Target, the G domain of the GTPase Obg from Clostridioides difficile: ADVGLLGFPNVGKSTFLSVVTKAKPKIANYHFTTLTPNLGVVQTKFGDSFVLADIPGIIEGASEGIGLGHEFLRHVERTKVLIHIVDISGLEGRDPIEDFDKINDELKLYNEKLSKRPQVVVANKFDILEDESKFEKFKSELEGRGYTVFKMSAATRQGIDEVIAYVSKMLK

Starting design, a 64-residue minibinder: DPYRALYRWYNEQEDLVAQEYMQLVEEQGPTEEGEQAMYAQFLAIVEKAKALLKEIKEAEEAAQ

Modelled complex:
Amino acid sequence: ADVGLLGFPNVGKSTFLSVVTKAKPKIANYHFTTLTPNLGVVQTKFGDSFVLADIPGIIEGASEGIGLGHEFLRHVERTKVLIHIVDISGLEGRDPIEDFDKINDELKLYNEKLSKRPQVVVANKFDILEDESKFEKFKSELEGRGYTVFKMSAATRQGIDEVIAYVSKMLK
Amino acid sequence: DPYRALYRWYNEQEDLVAQEYMQLVEEQGPTEEGEQAMYAQFLAIVEKAKALLKEIKEAEEAAQ
């Protein structure tokens, strides 16, 4: 995978993947059948393409097979850029900054090298956000830490093209 | 809690639509008809979620 998705369950990773996917990648006969729902080929407006993977979903699937660890790690280590999706809506009462930090802590424990890859931060579910000041606070905090932050609604396709274009540039 | 119930419903609906579309893409590749159906379903879910949020807020205000 060229690009990895990070985020808690229910932040919209599957919705994002479904919206941006133009094909399923052909994978060698290791048969990542339990991993296939977590992968997609994204085609940019300029004809380039890259492979996008749901990193937590791939890790979870690999834990079911003892012999998959080394092959799985090699696949994950090819990831060059991370898209970290956070649910900005606040409907579940969680703090998006705390969620962001927890995911990065867990990633570091899993694979410190991967945890140091460049990350683009995406505040998703903007479509049902009632208080835009929550996004402004989130953006200000993370930009202060050096991250690039986008707002997005994967379900309504708001902000998708901007994220894809930015990530595509980072891969070059 | 009505907000958490709405959140759970919203995510379950979106996951179902995403799963159906990704399976279609795997079996047949993307089609314009399939993409439009997916987008229409997502938009319907969003519109219903917004309406339910309005109802929850109105019920809270009426109870004050």

The target site runs from a helical stretch (Ser14 to Val19) and the following loop (Thr21 to Lys24), past Ala155, Thr156 and Arg157, to a patch where Leu91 and Ile128 sit among Asp87, Glu92, Lys125, Asp127 and Glu130. The binder covers it with two helices joined by a loop.

All structures and binding effects here are computed, not observed. Each mutant of the binder is built on the baseline, the best design so far, and compared with it.

## Mutant 1

Leucine goes in place of Met22 (helix 1), which lies against target Leu17, Ser18 and Thr21, and phenylalanine in place of Ala49 (helix 2), which grazes target Ile128. Computed for the pair: essentially unaltered binding. Leu22 adds target Lys24 and Phe49 reaches target Leu91, but binder Tyr10 loses its hydrogen bond to target Asp127. Gains and losses may cancel, and the baseline stands.

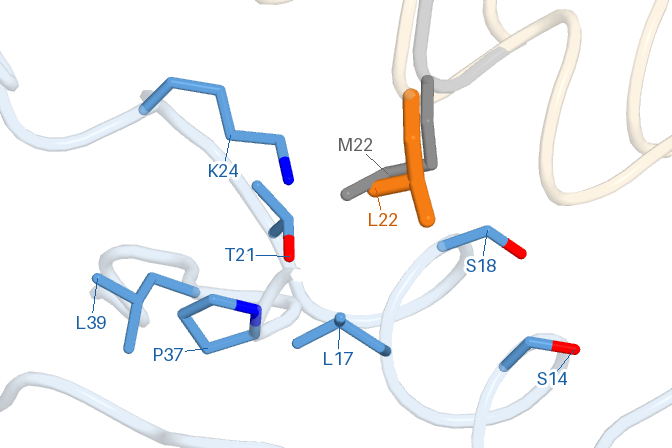
Leucine (orange) in place of Met22 (gray), with target Leu17, Ser18, Thr21 and Lys24 (blue). Each close-up shows one of several predicted models, with close polar atoms joined by dashes; the discussion ignores those that don't recur across predictions.

## Mutant 2

This mutant has lysine in place of Phe42, which rests on target Thr15 and Ala155, and proline in place of Ala44, which has no stable target contact. Against the baseline, its predicted binding is far worse. No reliable complex emerges. A buried charge or a proline disrupting helix 2 could each be responsible.

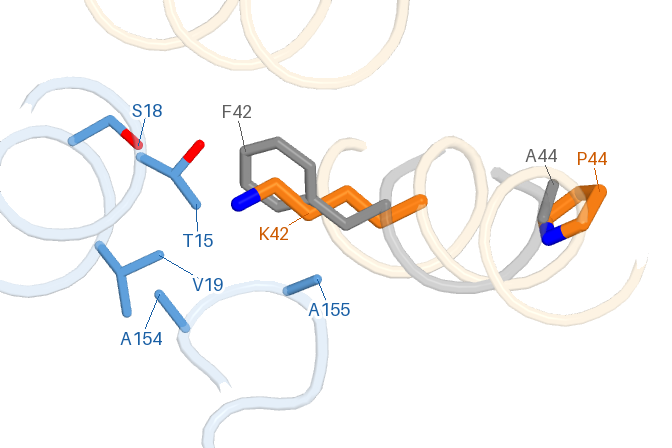
Lysine in place of Phe42 and proline in place of Ala44, with target Thr15, Val19 and Ala155.

## Mutant 3

Leucine goes in place of Glu14 (helix 1), which hydrogen-bonds to target Thr15, and asparagine in place of Met38 (helix 2), which covers target Ser18 and Val19. With both, the binder is expected to bind about as before, and neither is kept. Leu14 only brushes the target, while Asn38 hydrogen-bonds to target Arg157, perhaps compensating.

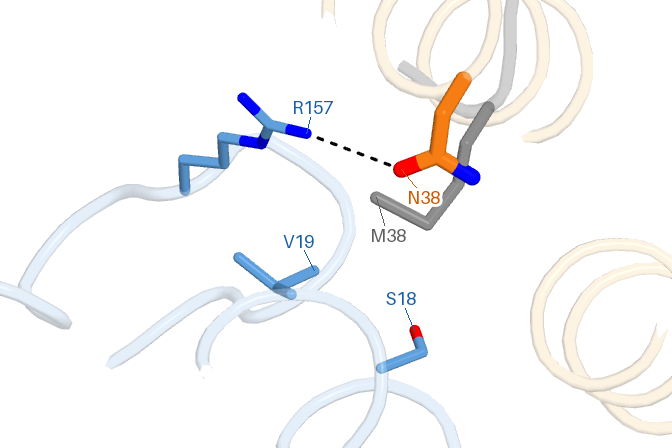
Asparagine in place of Met38, with target Ser18, Val19 and Arg157.

## Mutant 4

Helix 1 takes lysine in place of Tyr10, which contacts target Lys125, Asp127 and Ile128, and tyrosine in place of Met22, beside target Leu17. Modelled recognition of the target is poorer. Lys10 forms a salt bridge with target Asp127 but leaves target Lys125, and Tyr22 hydrogen-bonds to target Leu17 and Thr21. Binder Glu14, Tyr21 and Pro30 lose contacts, so the new polar bonds may come at the expense of overall fit.

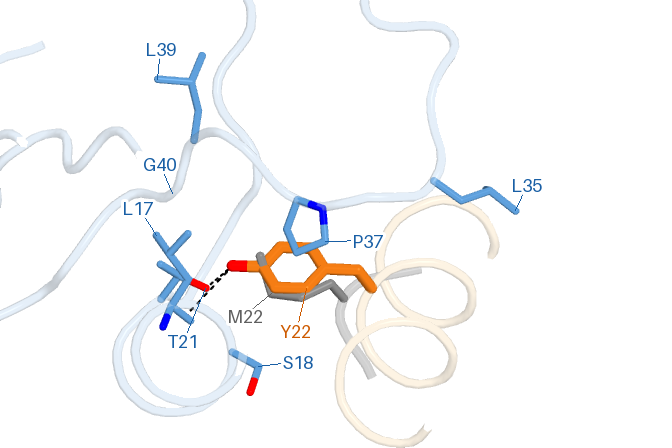
Tyrosine in place of Met22, with target Leu17, Ser18, Thr21 and Pro37.

## Mutant 5

Tyrosine goes in place of Ala18 (helix 1), which sits against target Ser14, and methionine in place of Phe42, over target Thr15 and Ala155. Owing to the pair, the complex is predicted to weaken greatly. The binder cannot be placed with confidence. Tyrosine may be too large for the gap, or flexible methionine a poor substitute for a flat ring.

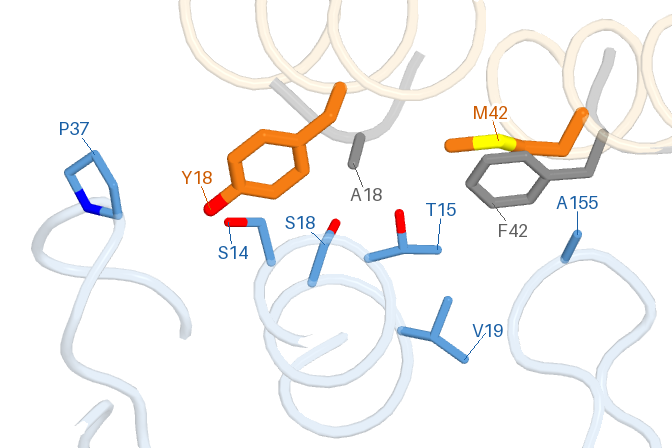
Methionine in place of Phe42 and tyrosine in place of Ala18, with target Ser14, Thr15 and Ala155.

## Mutant 6

Helix 2 takes tyrosine in place of Met38, which touches target Ser18 and Val19, and phenylalanine in place of Leu53, which touches target Leu91 and Ile128. Prediction for the pair: probably a much worse binder. Tyr38 finds no lasting contact, Phe53 keeps only target Leu91, and binder Tyr10 loses target Lys125 and Asp127. The added bulk may shift the helices on the site.

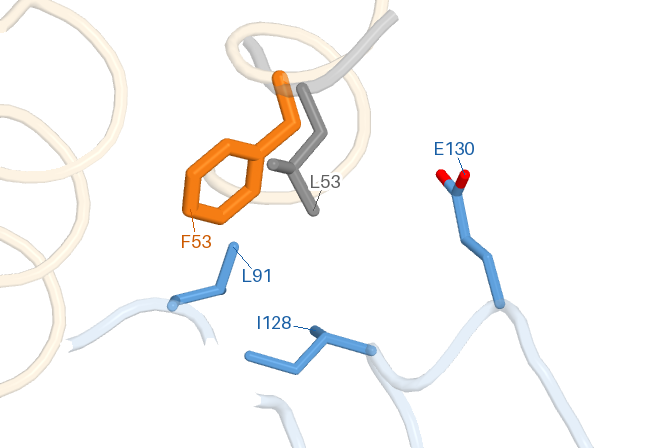
Phenylalanine in place of Leu53, with target Leu91, Ile128 and Glu130.

## Mutant 7

Phenylalanine goes in place of Pro30, a loop residue against target Lys22, and leucine in place of Tyr39 (helix 2), which touches target Val19 and hydrogen-bonds to target Arg157. Computed for these mutations: tighter binding. Both enter the baseline. Phe30 stays on target Lys22, Leu39 leans on target Arg157 without a hydrogen bond, and binder Glu26 gains target Thr36. Nonpolar side chains may suit the long carbon stems of lysine and arginine, though neither mutation can be credited alone.

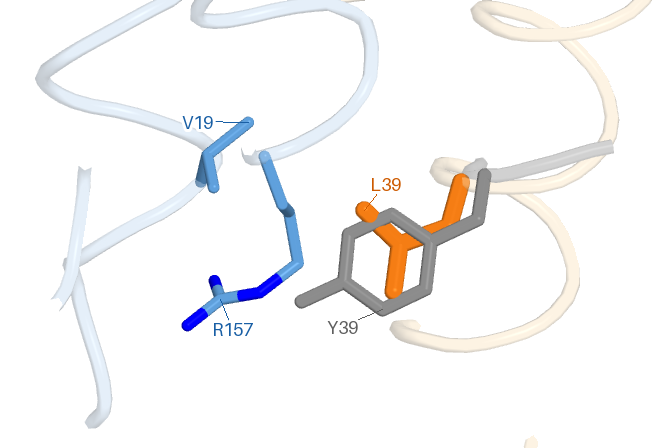
Leucine in place of Tyr39, with target Val19 and Arg157.

## Mutant 8

Aspartate goes in place of Asn11 (helix 1), which touches target Asn10 and hydrogen-bonds to target Lys125, and phenylalanine in place of Ala49, near target Ile128. Compared with the baseline, modelled binding is worse. Phe49 settles on target Ile128. Asp11 forms a salt bridge with target Lys125 but lies close to target Asp87, which binder Tyr7 no longer contacts. Repulsion between the acids may outweigh the bridge.

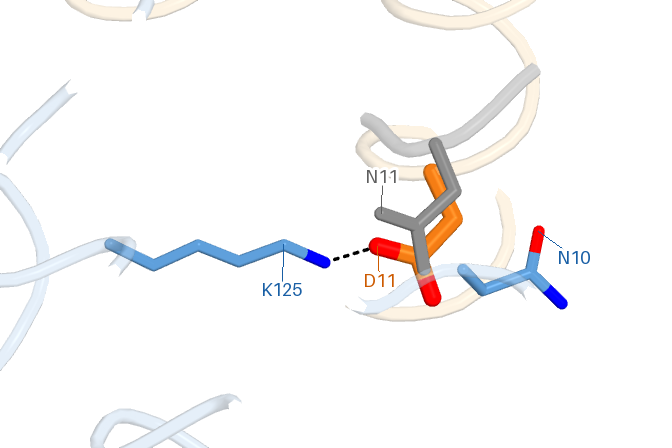
Aspartate in place of Asn11, with target Asn10 and Lys125.

## Mutant 9

Helix 1 takes histidine in place of Tyr21, which touches target Ser18, and leucine in place of Met22, now against target Leu17, Ser18, Thr21 and Lys24. With both, the binder is predicted to hold slightly more tightly, and this becomes the baseline. His21 keeps its contact, Leu22 loses target Lys24, and binder Tyr7 gains packing against target Asn10. These small shifts do not clearly explain the gain.

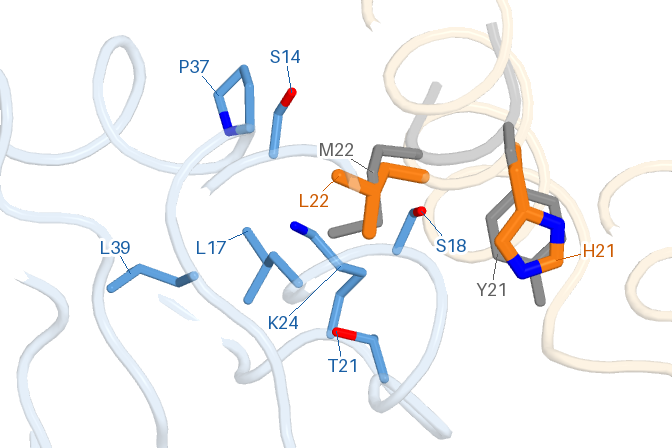
Leucine in place of Met22 and histidine in place of Tyr21, with target Leu17, Ser18 and Thr21.

## Mutant 10

Histidine goes in place of both Tyr7 (helix 1), which contacts target Asn10, Asp87, Leu91 and Glu92, and Lys57 (helix 2), which forms a salt bridge with target Glu130. Predicted recognition of the target is better, and both carry forward. His7 leaves target Asn10 but hydrogen-bonds to target Asp87, Glu92 and Lys125, while His57 hydrogen-bonds to target Glu130. Histidine can both donate and accept hydrogen bonds, which may suit this charged patch, but either mutation could supply the gain.

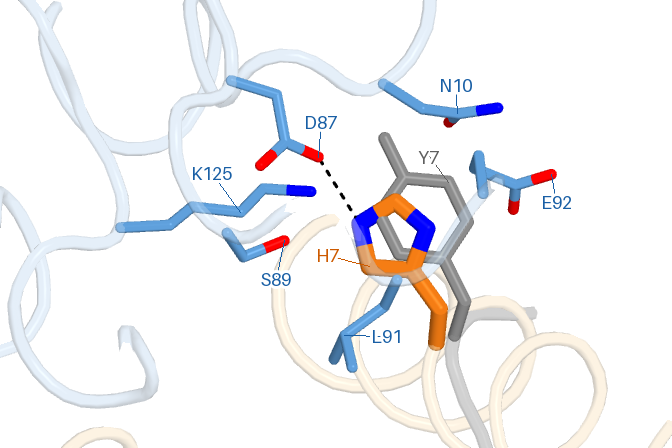
Histidine in place of Tyr7, with target Asp87, Leu91, Glu92 and Lys125.

## Mutant 11

Helix 1 takes histidine in place of Arg8, which has no regular target partner, and tryptophan in place of Glu26, which touches target Lys24. The modelled complex stays about as strong, so the baseline holds. His8 remains free, while Trp26 spreads over target Pro25, Tyr30, Phe32 and Pro37 and hydrogen-bonds to the backbone of target Leu39. The contacts do not explain why this larger footprint brings no benefit.

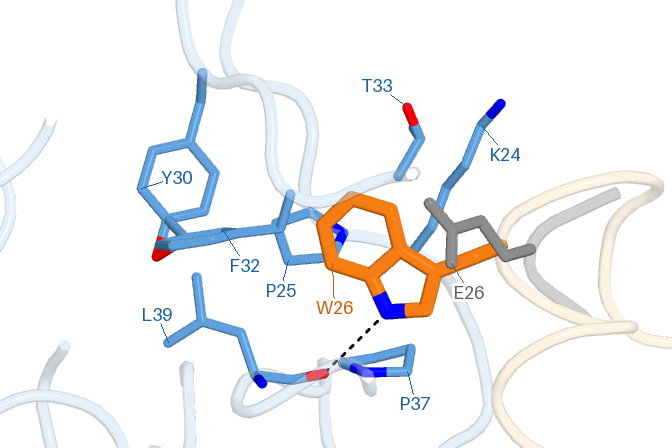
Tryptophan in place of Glu26, with target Pro25, Tyr30, Phe32 and Pro37.

## Mutant 12

Tryptophan goes in place of Tyr3 (helix 1), on target Leu91, and asparagine in place of the loop's Phe30, on target Lys22. Prediction for the pair: probably a neutral change, and it is not carried forward. Both new residues keep the old partners, suggesting that these peripheral positions tolerate some variety.

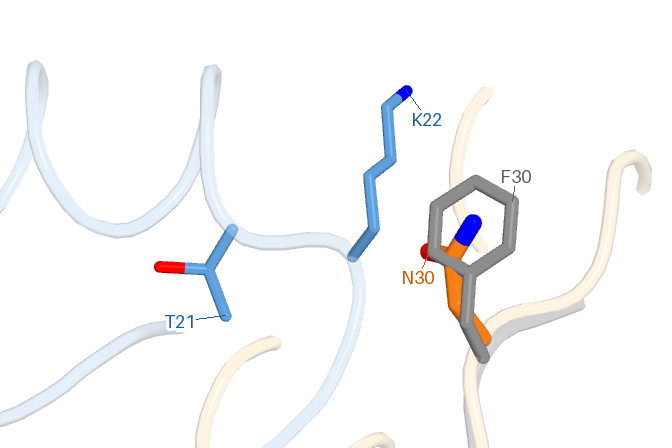
Asparagine in place of Phe30, with target Thr21 and Lys22.

## Mutant 13

Aspartate goes in place of Asn11, beside target Asn10 and Lys125, and isoleucine in place of Phe42, which now covers target Thr15, Val19 and Ala155. Computed for this mutant: far weaker binding. The pose is too uncertain to give contacts. Asp11 may again be repelled by target Asp87, and the smaller, branched isoleucine may fail to fill the ring's space.

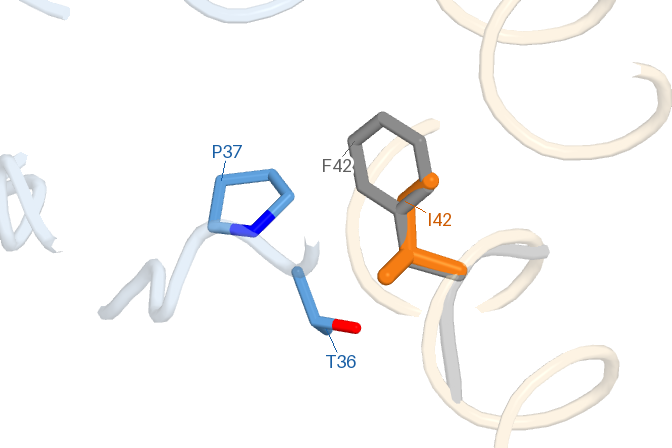
Isoleucine in place of Phe42, with the old binder laid onto the new pose, and target Thr36 and Pro37.

## Mutant 14

Helix 2 takes isoleucine in place of Met38, on target Ser18 and Val19, and tyrosine in place of Val46, on target Asp127 and Thr156. Set against the baseline, its computed binding is far worse. No dependable binding arrangement is found. Tyrosine may overfill a valine-sized space, or isoleucine may fit poorly where methionine lay.

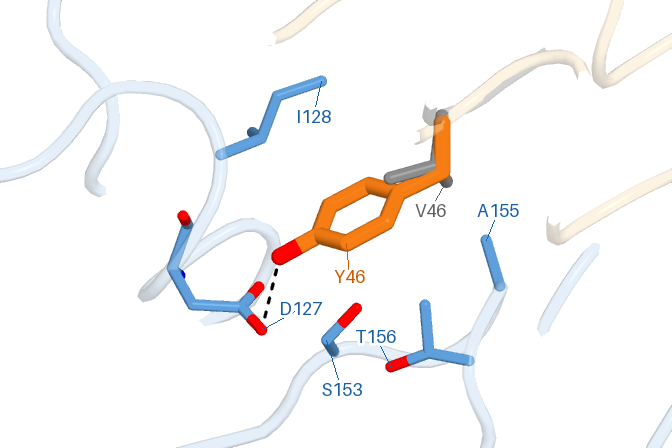
Tyrosine in place of Val46, with target Asp127, Ile128, Ala155 and Thr156.

## Mutant 15

Tyrosine goes in place of His7, which hydrogen-bonds to target Asp87, Glu92 and Lys125, and glutamine in place of Glu14, which hydrogen-bonds to target Thr15. With both, the binder is expected to bind much as before, and the baseline is unchanged. Tyr7 hydrogen-bonds to target Asp87 and the backbone of target Asn10, while Gln14 hardly reaches the target. This hints that His57 mattered in mutant 10, although Gln14 could be masking a difference at position 7.

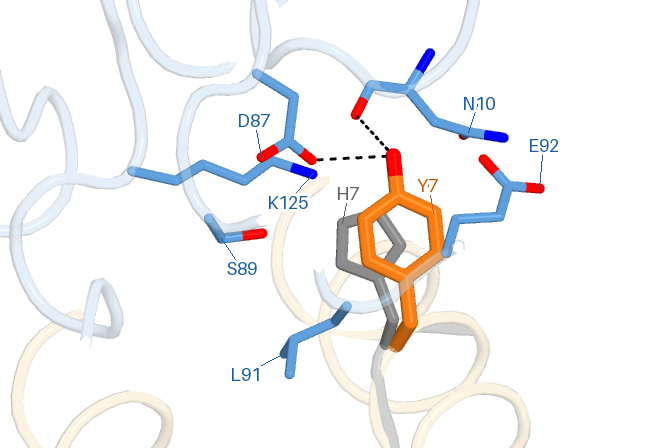
Tyrosine in place of His7, with target Asn10, Asp87, Leu91 and Glu92.

## Final design

The best design is mutant 10, predicted to bind far better than the start. It carries histidine in place of Tyr7, Tyr21 and Lys57, leucine in place of Met22 and Tyr39, and phenylalanine in place of Pro30.

Final sequence: DPYRALHRWYNEQEDLVAQEHLQLVEEQGFTEEGEQAMLAQFLAIVEKAKALLKEIHEAEEAAQ

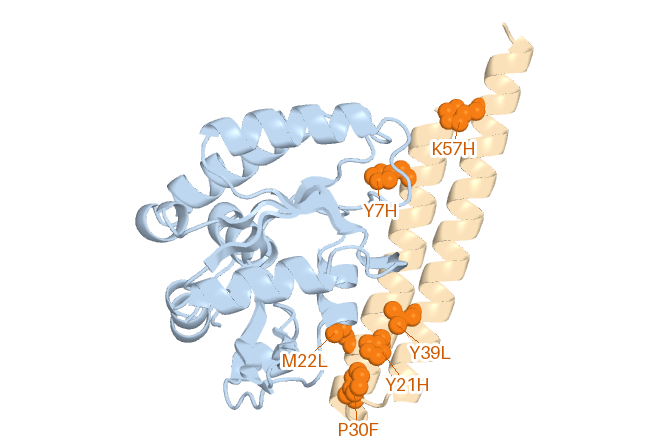
The whole final complex, with the target pale blue, the binder pale orange and the side chains that differ from the start as orange spheres.

## What this target wants

The predictions favor a closely fitted nonpolar center: binder Phe42 on target Thr15, Val19 and Ala155, small Ala18 against target Ser14, and compact Val46 against target Asp127 and Thr156, with Leu53 farther along on target Ile128. Every mutant altering one of these fares far worse, though all mutations come in pairs, so individual roles are inferred. Binder position 38 accepts methionine or asparagine, while tyrosine and isoleucine appear only in much weaker predicted binders.

At the charged patch, the predictions favor neutral hydrogen-bonding side chains on the binder: histidine or tyrosine at 7 for target Asp87, Tyr10 for target Asp127, Asn11 for target Lys125 and His57 for target Glu130. Toward the other end, they favor binder Phe30 with Leu39 and, slightly, His21 with Leu22. Binder positions 3, 8, 14, 26 and 30 appear tolerant.

The predictions argue against an acid at binder position 11, losing the ring at 42, large aromatics at 18, 46 or 53, proline within helix 2, and Lys10 paired with Tyr22. Extra contacts alone do not ensure tighter predicted binding.